Designing a minibinder against a GCN5-related N-acetyltransferase

How does a small protein grip a surface that is part strand edge, part greasy patch and part charge? The edge calls for backbone hydrogen bonds, the patch for nonpolar side chains of matching shape, and the charges for partners or access to water. That was the problem posed by this site on a GCN5-related N-acetyltransferase from Catenulispora.

The target sequence: MGKVSYRYAHIEDLDAPTIYALLRLRQEVFIVEWGSSHLDIDGRDTEPSSVHLWAERDGDVLAAVRVVQESDDTLRIERLATRFGARGRGIAGRLLDYAVKMAGERRLLIDVPTALEPWAERFGFARAGDPFIAEGVQQVTMTH

The starting binder, 69 residues long: RRRLRRRVSSDDDTYVEGELDDDELAEAMAESVREEGGVYEIEPDEDDDDDDDERRRYRIRRIPRRRRQ

Computed backbone of the complex, before any changes:
């Protein structure tokens, strides 16, 4: 069994098979598994400043996350998805850590279910506002 | 003092390698997406990094693009 490798690129550097695989993973997790009716492919995956990070093994995408521009000095982490069979192996956490490192001195925002707030705190995020309801789940914005 | 290794000509995909702390890794990653673009791969260190907090061996490679034409 191959090792998990971690990759990243701006959208302009991704070829079609790769972006297709990232989007398919998100569809599997958010739409098929979780039953979300929210528009997952929302037009931001192709923003010029968007960066995609993902984990793969033997050519298969196991997890993905995107980083988009919120403002001049602030980025937002979105669409963190891990394939069902790849969970519990620290992959999502490593993607989050790499996104933090890639941001450098820029501020990062992420919205997480409040149940995952302690998990995000392990990576240096802190609560940045009051909880809110989105898609029936209580969430909170956190910043790094 | 750690020296970032820039993109070498045609034979070496390595962008950066060596022992890096978090700030050096962050700088290398930010520079890779800023300077030239491309798809990059991080080969992280081994699994004993919990103990000594900062320094880990990394290799960042620029992945060759699929050939066109």
């Amino acid at each position: 069994m191959g090792k998990v490798s971690y990759r990243y690129a701006h959208i302009e550097d991704l070829d079609a098979p790769t972006i297709y695989a990232l989007l398919r993973l998100r569809q599997e997790v958010f739409i098929v598994e979780w039953g979300s009716s929210h528009l997952d492919i929302d037009g931001r995956d192709t923003e010029p400043s968007s960066v995609h990070l993902w984990a793969e093994r033997d050519g298969d995408v196991l997890a993905a996350v995107r980083v988009v521009q919120e403002s001049d000095d602030t980025l937002r982490i979105e669409r963190l998805a891990t394939r069902f069979g790849a969970r519990g192996r620290g992959i999502a956490g490593r993607l989050l850590d790499y996104a933090v490192k890639m941001a450098g001195e820029r501020r990062l925002l992420i919205d997480v279910p409040t149940a995952l707030e302690p998990w995000a705190e392990r990576f240096g995020f802190a609560r940045a506002g009051d909880p809110f309801i989105a898609e029936g789940v209580q969430q909170v914005t956190m910043t790094h | 003092r750690r020296r970032l290794r820039r993109r070498v000509s045609s034979d070496d995909d390595t962008y950066v390698e060596g022992e890096l702390d978090d700030d050096e890794l962050a700088e290398a990653m930010a520079e890779s997406v800023r300077e030239e673009g491309g798809v990059y791969e991080i080969e992280p260190d081994e699994d004993d990094d919990d103990d000594d907090d900062e320094r880990r061996r990394y290799r960042i490679r620029r992945i060759p693009r699929r050939r066109r034409q």

Every structure and effect described here was predicted by a model, and none was checked by experiment.

At the start, the binder's second strand paired with the target strand carrying Y6 and Y8, while its first helix lay across target Y8, Y98, K101 and M102. Each design was built from, and compared with, the best one so far, which we will call the reference.

We begin in the binder's helix with A30S, where the alanine only grazed target M102. The substitution was predicted to improve binding and became part of the reference. Serine touched M102 just as lightly, but binder L25 gained contact with target Y98, and binder I60 with target Y8. A small resettling of the interface may have been responsible.

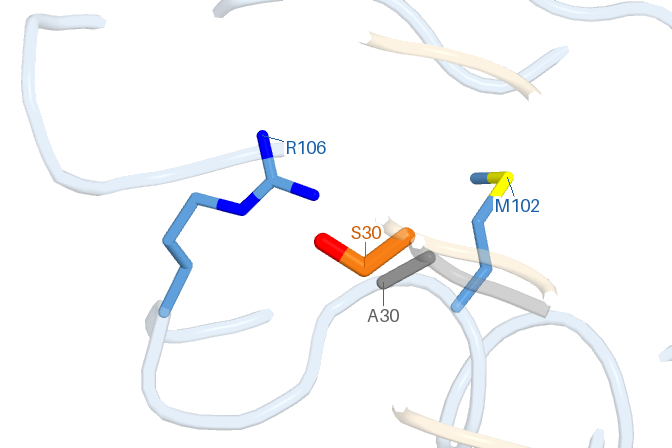
A30S beside target M102 and R106, with the old side chain gray, the new one orange and target residues blue. Only one of the repeated predictions is pictured each time, with dashes for its possible hydrogen bonds; some don't hold up in repeat predictions, and the text doesn't count them.

Next came M29S+R56H. The helix methionine had rested on target Y8, Y98 and M102, while R56, in the third strand, had no lasting partner. Predicted affinity was far lower, and the binder could not be placed reliably. Losing a large nonpolar side chain seems the likelier cause, though the substitutions were not separated.

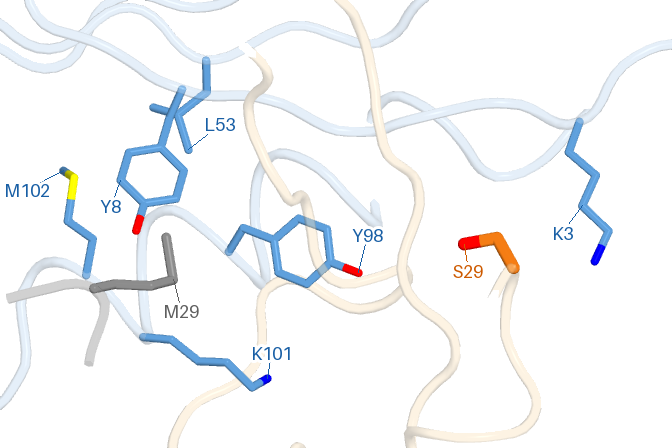
M29S overlaid on the reference pose, with target K3, Y8, L53, Y98, K101 and M102.

G38A added a methyl group in the loop after the helix, where the glycine backbone hydrogen-bonded to target D13. The calculation disfavored it. That bond survived, so the contacts offer no explanation; perhaps the loop relied on backbone angles that glycine adopts more easily.

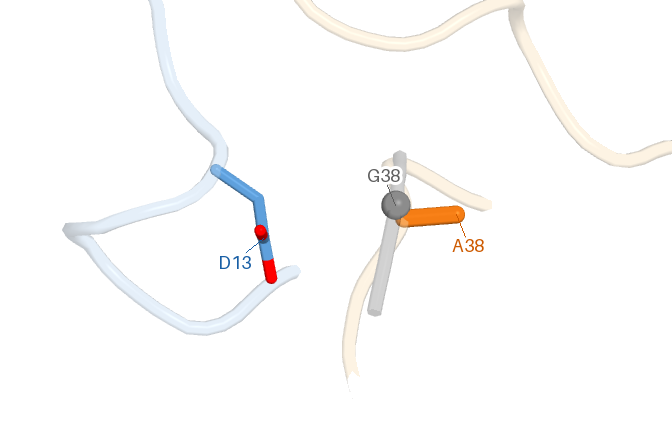
G38A beside target D13.

A26Q+I42M changed a helix alanine lying against target K101 and a strand isoleucine that paired with target Y6 and touched Y8 and Y98. This was a much poorer predicted binder. Glutamine additionally reached target G104, and methionine spread onto target Y6 and R7. Touching more residues need not mean fitting better.

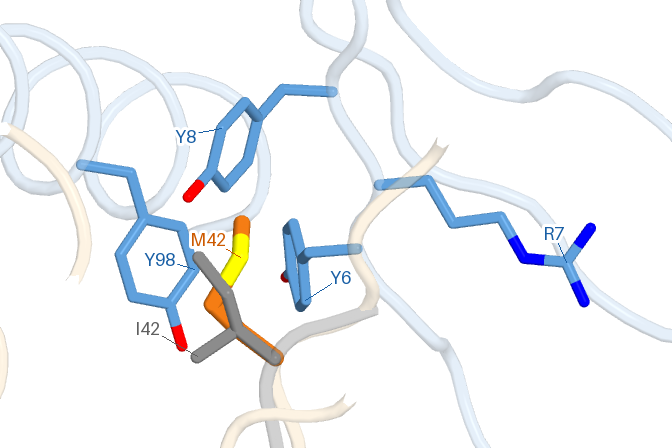
I42M among target Y6, R7, Y8 and Y98.

In S32T+E36R, the helix serine had touched and hydrogen-bonded to target Y8, while the loop glutamate had no regular contact. The pair was expected to help, and both were carried forward. Threonine kept the hydrogen bond, and arginine found no steady partner. The contacts leave the gain unexplained, although a more positive loop might suit the target's acidic E12 and D13.

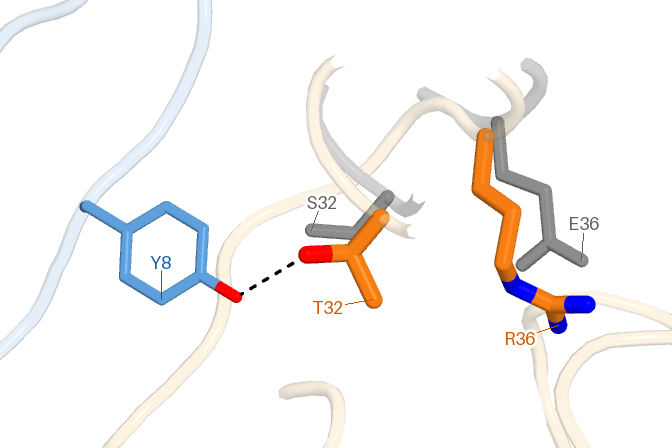
S32T+E36R with target Y8.

L25E+G38A+P44Y altered a helix leucine on target Y98 and K101, the glycine bonded to target D13, and a strand proline against target Y6 and R94. It was strongly disfavored by the calculation, and no dependable binding arrangement emerged. G38A had already been unfavorable alone; charge at position 25 or bulk at 44 may have added to the cost.

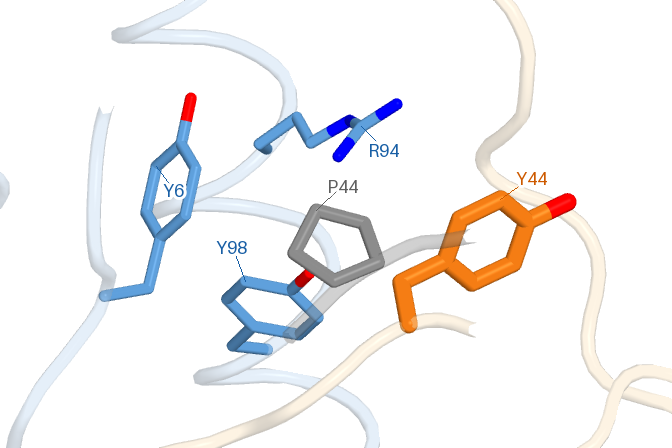
P44Y near target Y6, R94 and Y98.

E41Q neutralized a second-strand glutamate that lay against target S5 and R7 and formed a salt bridge with the latter. Predicted affinity was lower. Glutamine made a hydrogen bond in place of the salt bridge, and elsewhere binder L25 and Y58 lost contact with target Y98. Either change might have mattered.

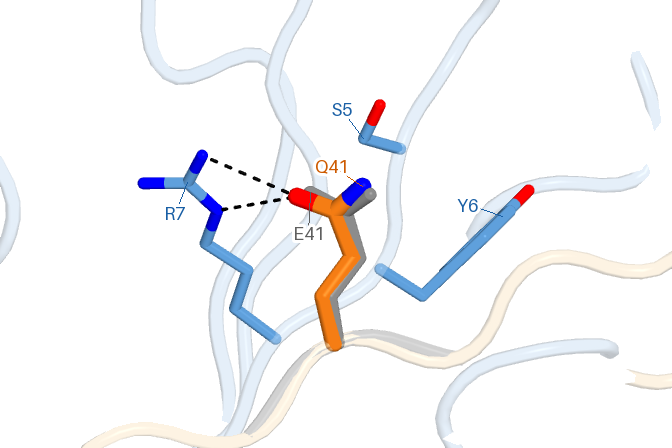
E41Q alongside target S5, Y6 and R7.

E41I replaced the same salt-bridging glutamate with a branched hydrocarbon. Predicted binding was about unchanged, and the reference stayed. Isoleucine lay against target R7, so the salt bridge appeared dispensable. Its preference for strands and its contact with arginine's nonpolar stem may have compensated in a way glutamine could not.

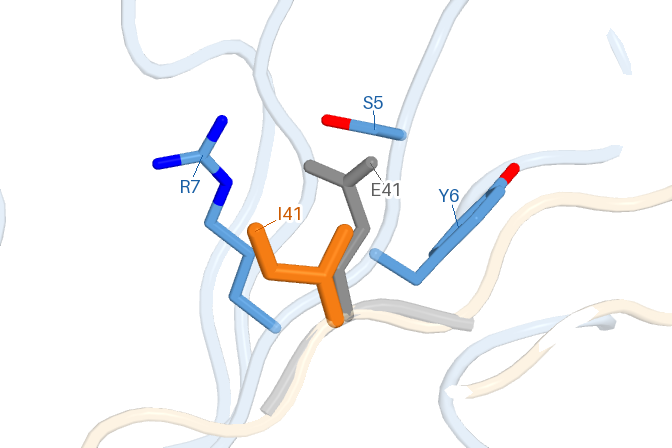
E41I alongside target S5, Y6 and R7.

M29L+E41I+P44L combined that substitution with changes to the methionine on target Y8, Y98 and M102 and the proline on target Y6 and R94. This was a better predicted binder and became the reference. L29 kept the methionine's partners and added target K101, I41 rested on target R7, and L44 only brushed target K3 and R94. Binder R36 also formed a salt bridge with target E12. Leucine, being less flexible than methionine, may have settled into the patch more cheaply, but no single substitution can take the credit.

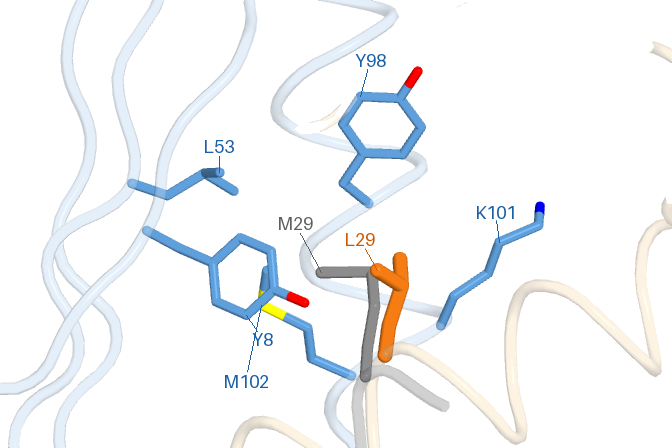
M29L among target Y8, L53, Y98, K101 and M102.

Y40R+I42V changed the residues whose backbones paired with target Y8 and Y6, respectively. The tyrosine also leaned on target Y8, and the isoleucine on Y6, Y8 and Y98. The pair was predicted to impair binding severely, and the model found no convincing placement. Strand pairing here probably needed support from one or both of these side chains.

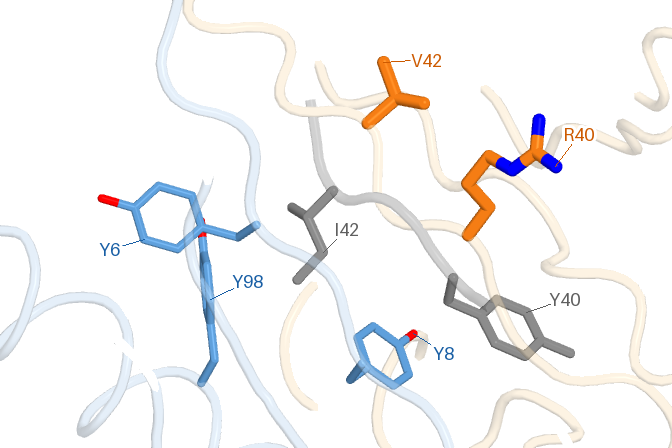
Y40R+I42V superimposed on the reference pose, with target Y6, Y8 and Y98.

L25D put a short acid in place of the helix leucine touching target Y98 and K101. Predicted affinity fell sharply, with no trustworthy model of the complex. A nearby lysine might seem to invite an acid, but leucine was probably covering its hydrocarbon stem and the tyrosine ring. Aspartate is also poor at sustaining a helix.

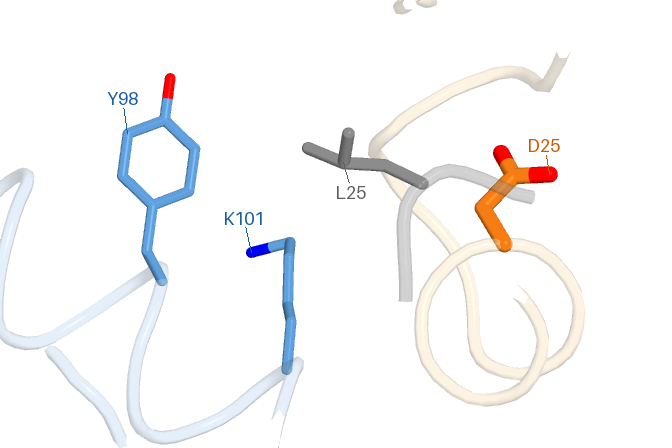
L25D beside target Y98 and K101.

I42M then appeared alone, at the strand position contacting target Y6, Y8 and Y98. It was expected to hurt binding. Methionine preserved the backbone pairing but lost contact with target Y8. Since it had touched Y8 in the earlier, also disfavored combination, isoleucine's branched, strand-friendly shape may matter more than that one contact.

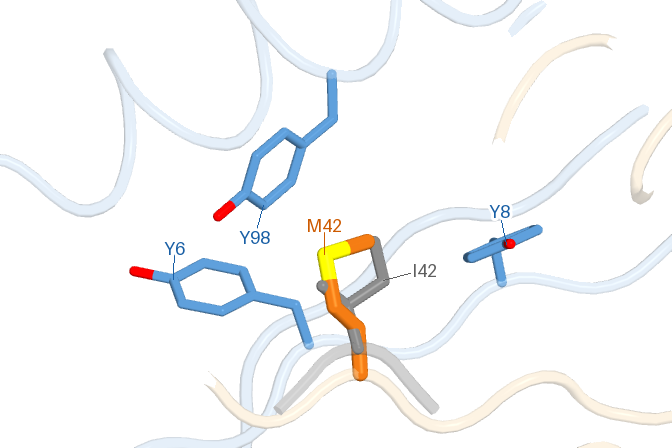
I42M among target Y6, Y8 and Y98.

G38D returned to the loop glycine whose backbone bonded to target D13. The calculation disfavored it heavily. The bond again persisted, although several helix contacts disappeared, including the salt bridge from binder D22 to target K101. Placing an acid beside D13 plausibly added repulsion to the cost of losing glycine.

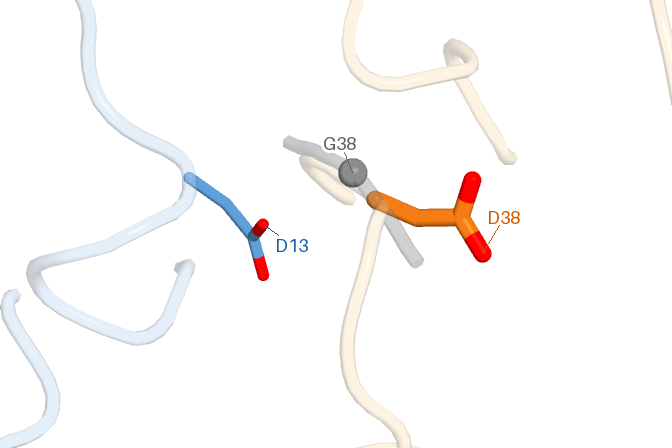
G38D beside target D13.

L29M+R34D+D51L restored methionine at the position touching target Y8, Y98, K101 and M102, and changed a helix arginine and a loop aspartate that lacked steady partners. The result was a poorer predicted binder. Methionine kept those neighbors and D34 gained a salt bridge to target R106, but binder L25, S30 and I42 each lost some packing. That loosening may have outweighed the new charge pair.

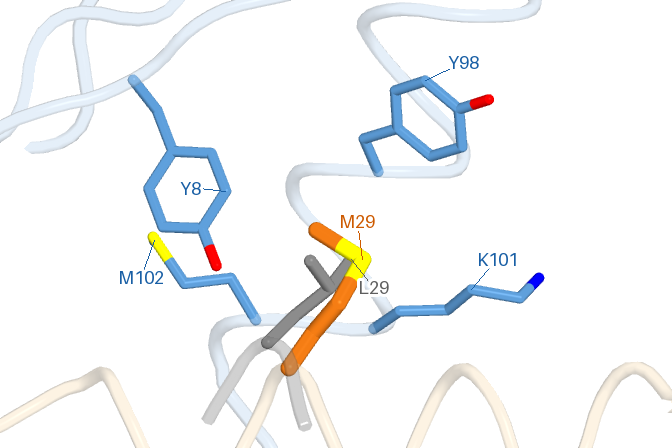
L29M among target Y8, Y98, K101 and M102.

L29P placed proline at that same helix position, where leucine covered the target's nonpolar patch. It was predicted to impair binding greatly, and the binder's position became uncertain. Proline lacks the amide hydrogen that a helix needs, so it probably distorted the helix as well as removing leucine's packing.

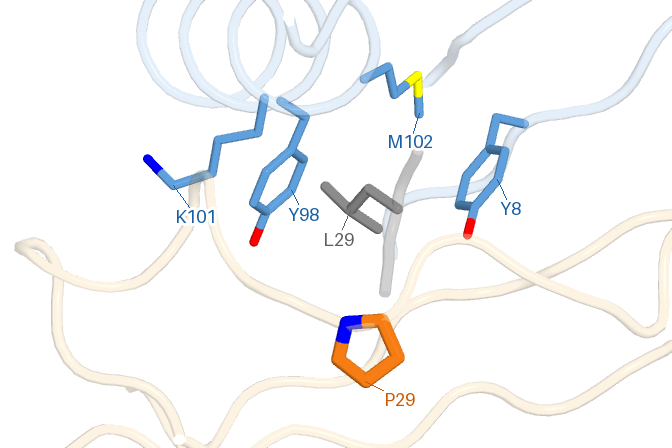
L29P overlaid on the reference pose, with target Y8, Y98, K101 and M102.

A28F+D49E changed a helix alanine and a loop aspartate, neither in regular contact with the target. The calculation showed no clear preference, so the reference stood. Phenylalanine skimmed target Y8 and glutamate skimmed target R94, apparently too lightly to matter. The salt bridge from binder D22 to target K101 vanished here too, suggesting it was not essential.

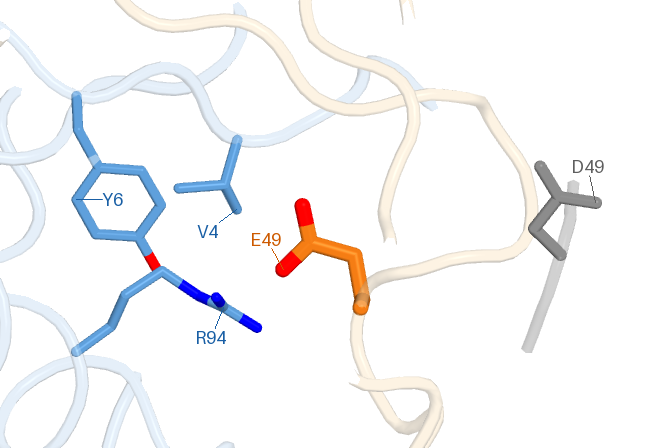
D49E near target V4, Y6 and R94, with the old binder superimposed on the new pose.

A26V+L29M+V33R ran along the helix face, where alanine met target K101, leucine covered the nonpolar patch, and valine touched target Y8 and M102. Predicted affinity was much lower. V26 and M29 kept their predecessors' partners. R33 left target Y8, hydrogen-bonded to target H10 and S49, and came close to target R106. Repulsion between the arginines is a plausible contributor, though it was not isolated.

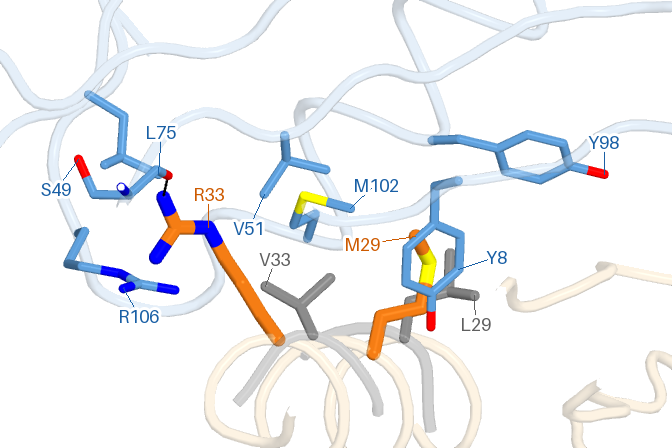
L29M+V33R with target Y8, S49, V51, L75, Y98, M102 and R106.

E46P replaced a loop glutamate that had no consistent target contact. It was expected neither to help nor to hurt, and was not kept. Proline only grazed target K3, and this peripheral loop presumably tolerated its rigidity.

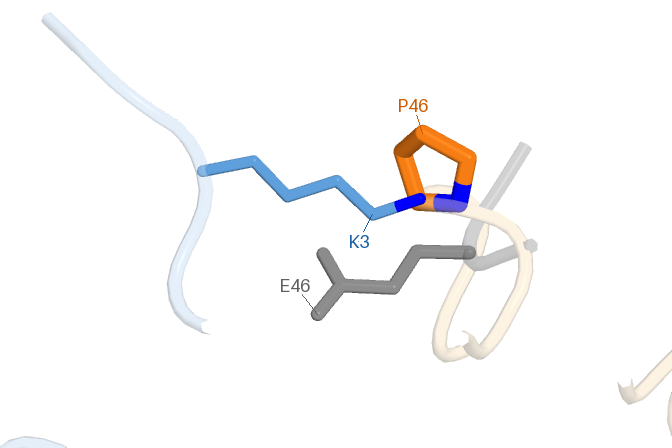
E46P near target K3.

The best design overall therefore carried M29L+A30S+S32T+E36R+E41I+P44L. It was a far better predicted binder than the starting design, and its interface was modelled with confidence.

Its sequence: RRRLRRRVSSDDDTYVEGELDDDELAEALSETVRERGGVYIIELDEDDDDDDDERRRYRIRRIPRRRRQ

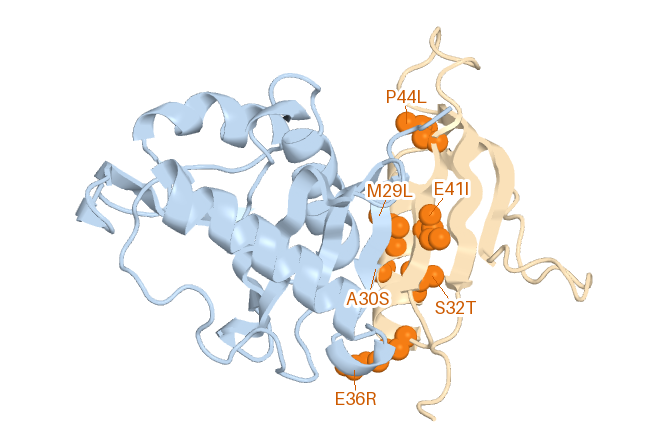
The whole final complex, with the target pale blue, the binder pale orange and side chains that differ from the start as orange spheres.

So what did this target want? The predictions favored a helix presenting nonpolar side chains to target Y8, Y98, K101 and M102, with leucines at binder positions 25 and 29 and the smaller A26 and V33 alongside. Next to it, they favored a strand paired with target Y6 and Y8, supported by an aromatic residue at binder position 40 and isoleucine at 42. Position 41 accepted glutamate or isoleucine more readily than glutamine. The connecting loop did best with glycine at 38. Around this core, the favored binder had S30 against target M102, T32 hydrogen-bonded to target Y8, and R36 paired with target E12.

The predictions argued against acids at binder positions 25 and 38, proline at 29 and methionine at 42. Less directly, because the evidence came from combinations, they also argued against serine at 29 and arginine at 33 or 40. New contacts at the rim were generally not expected to repay a disturbance of the nonpolar core.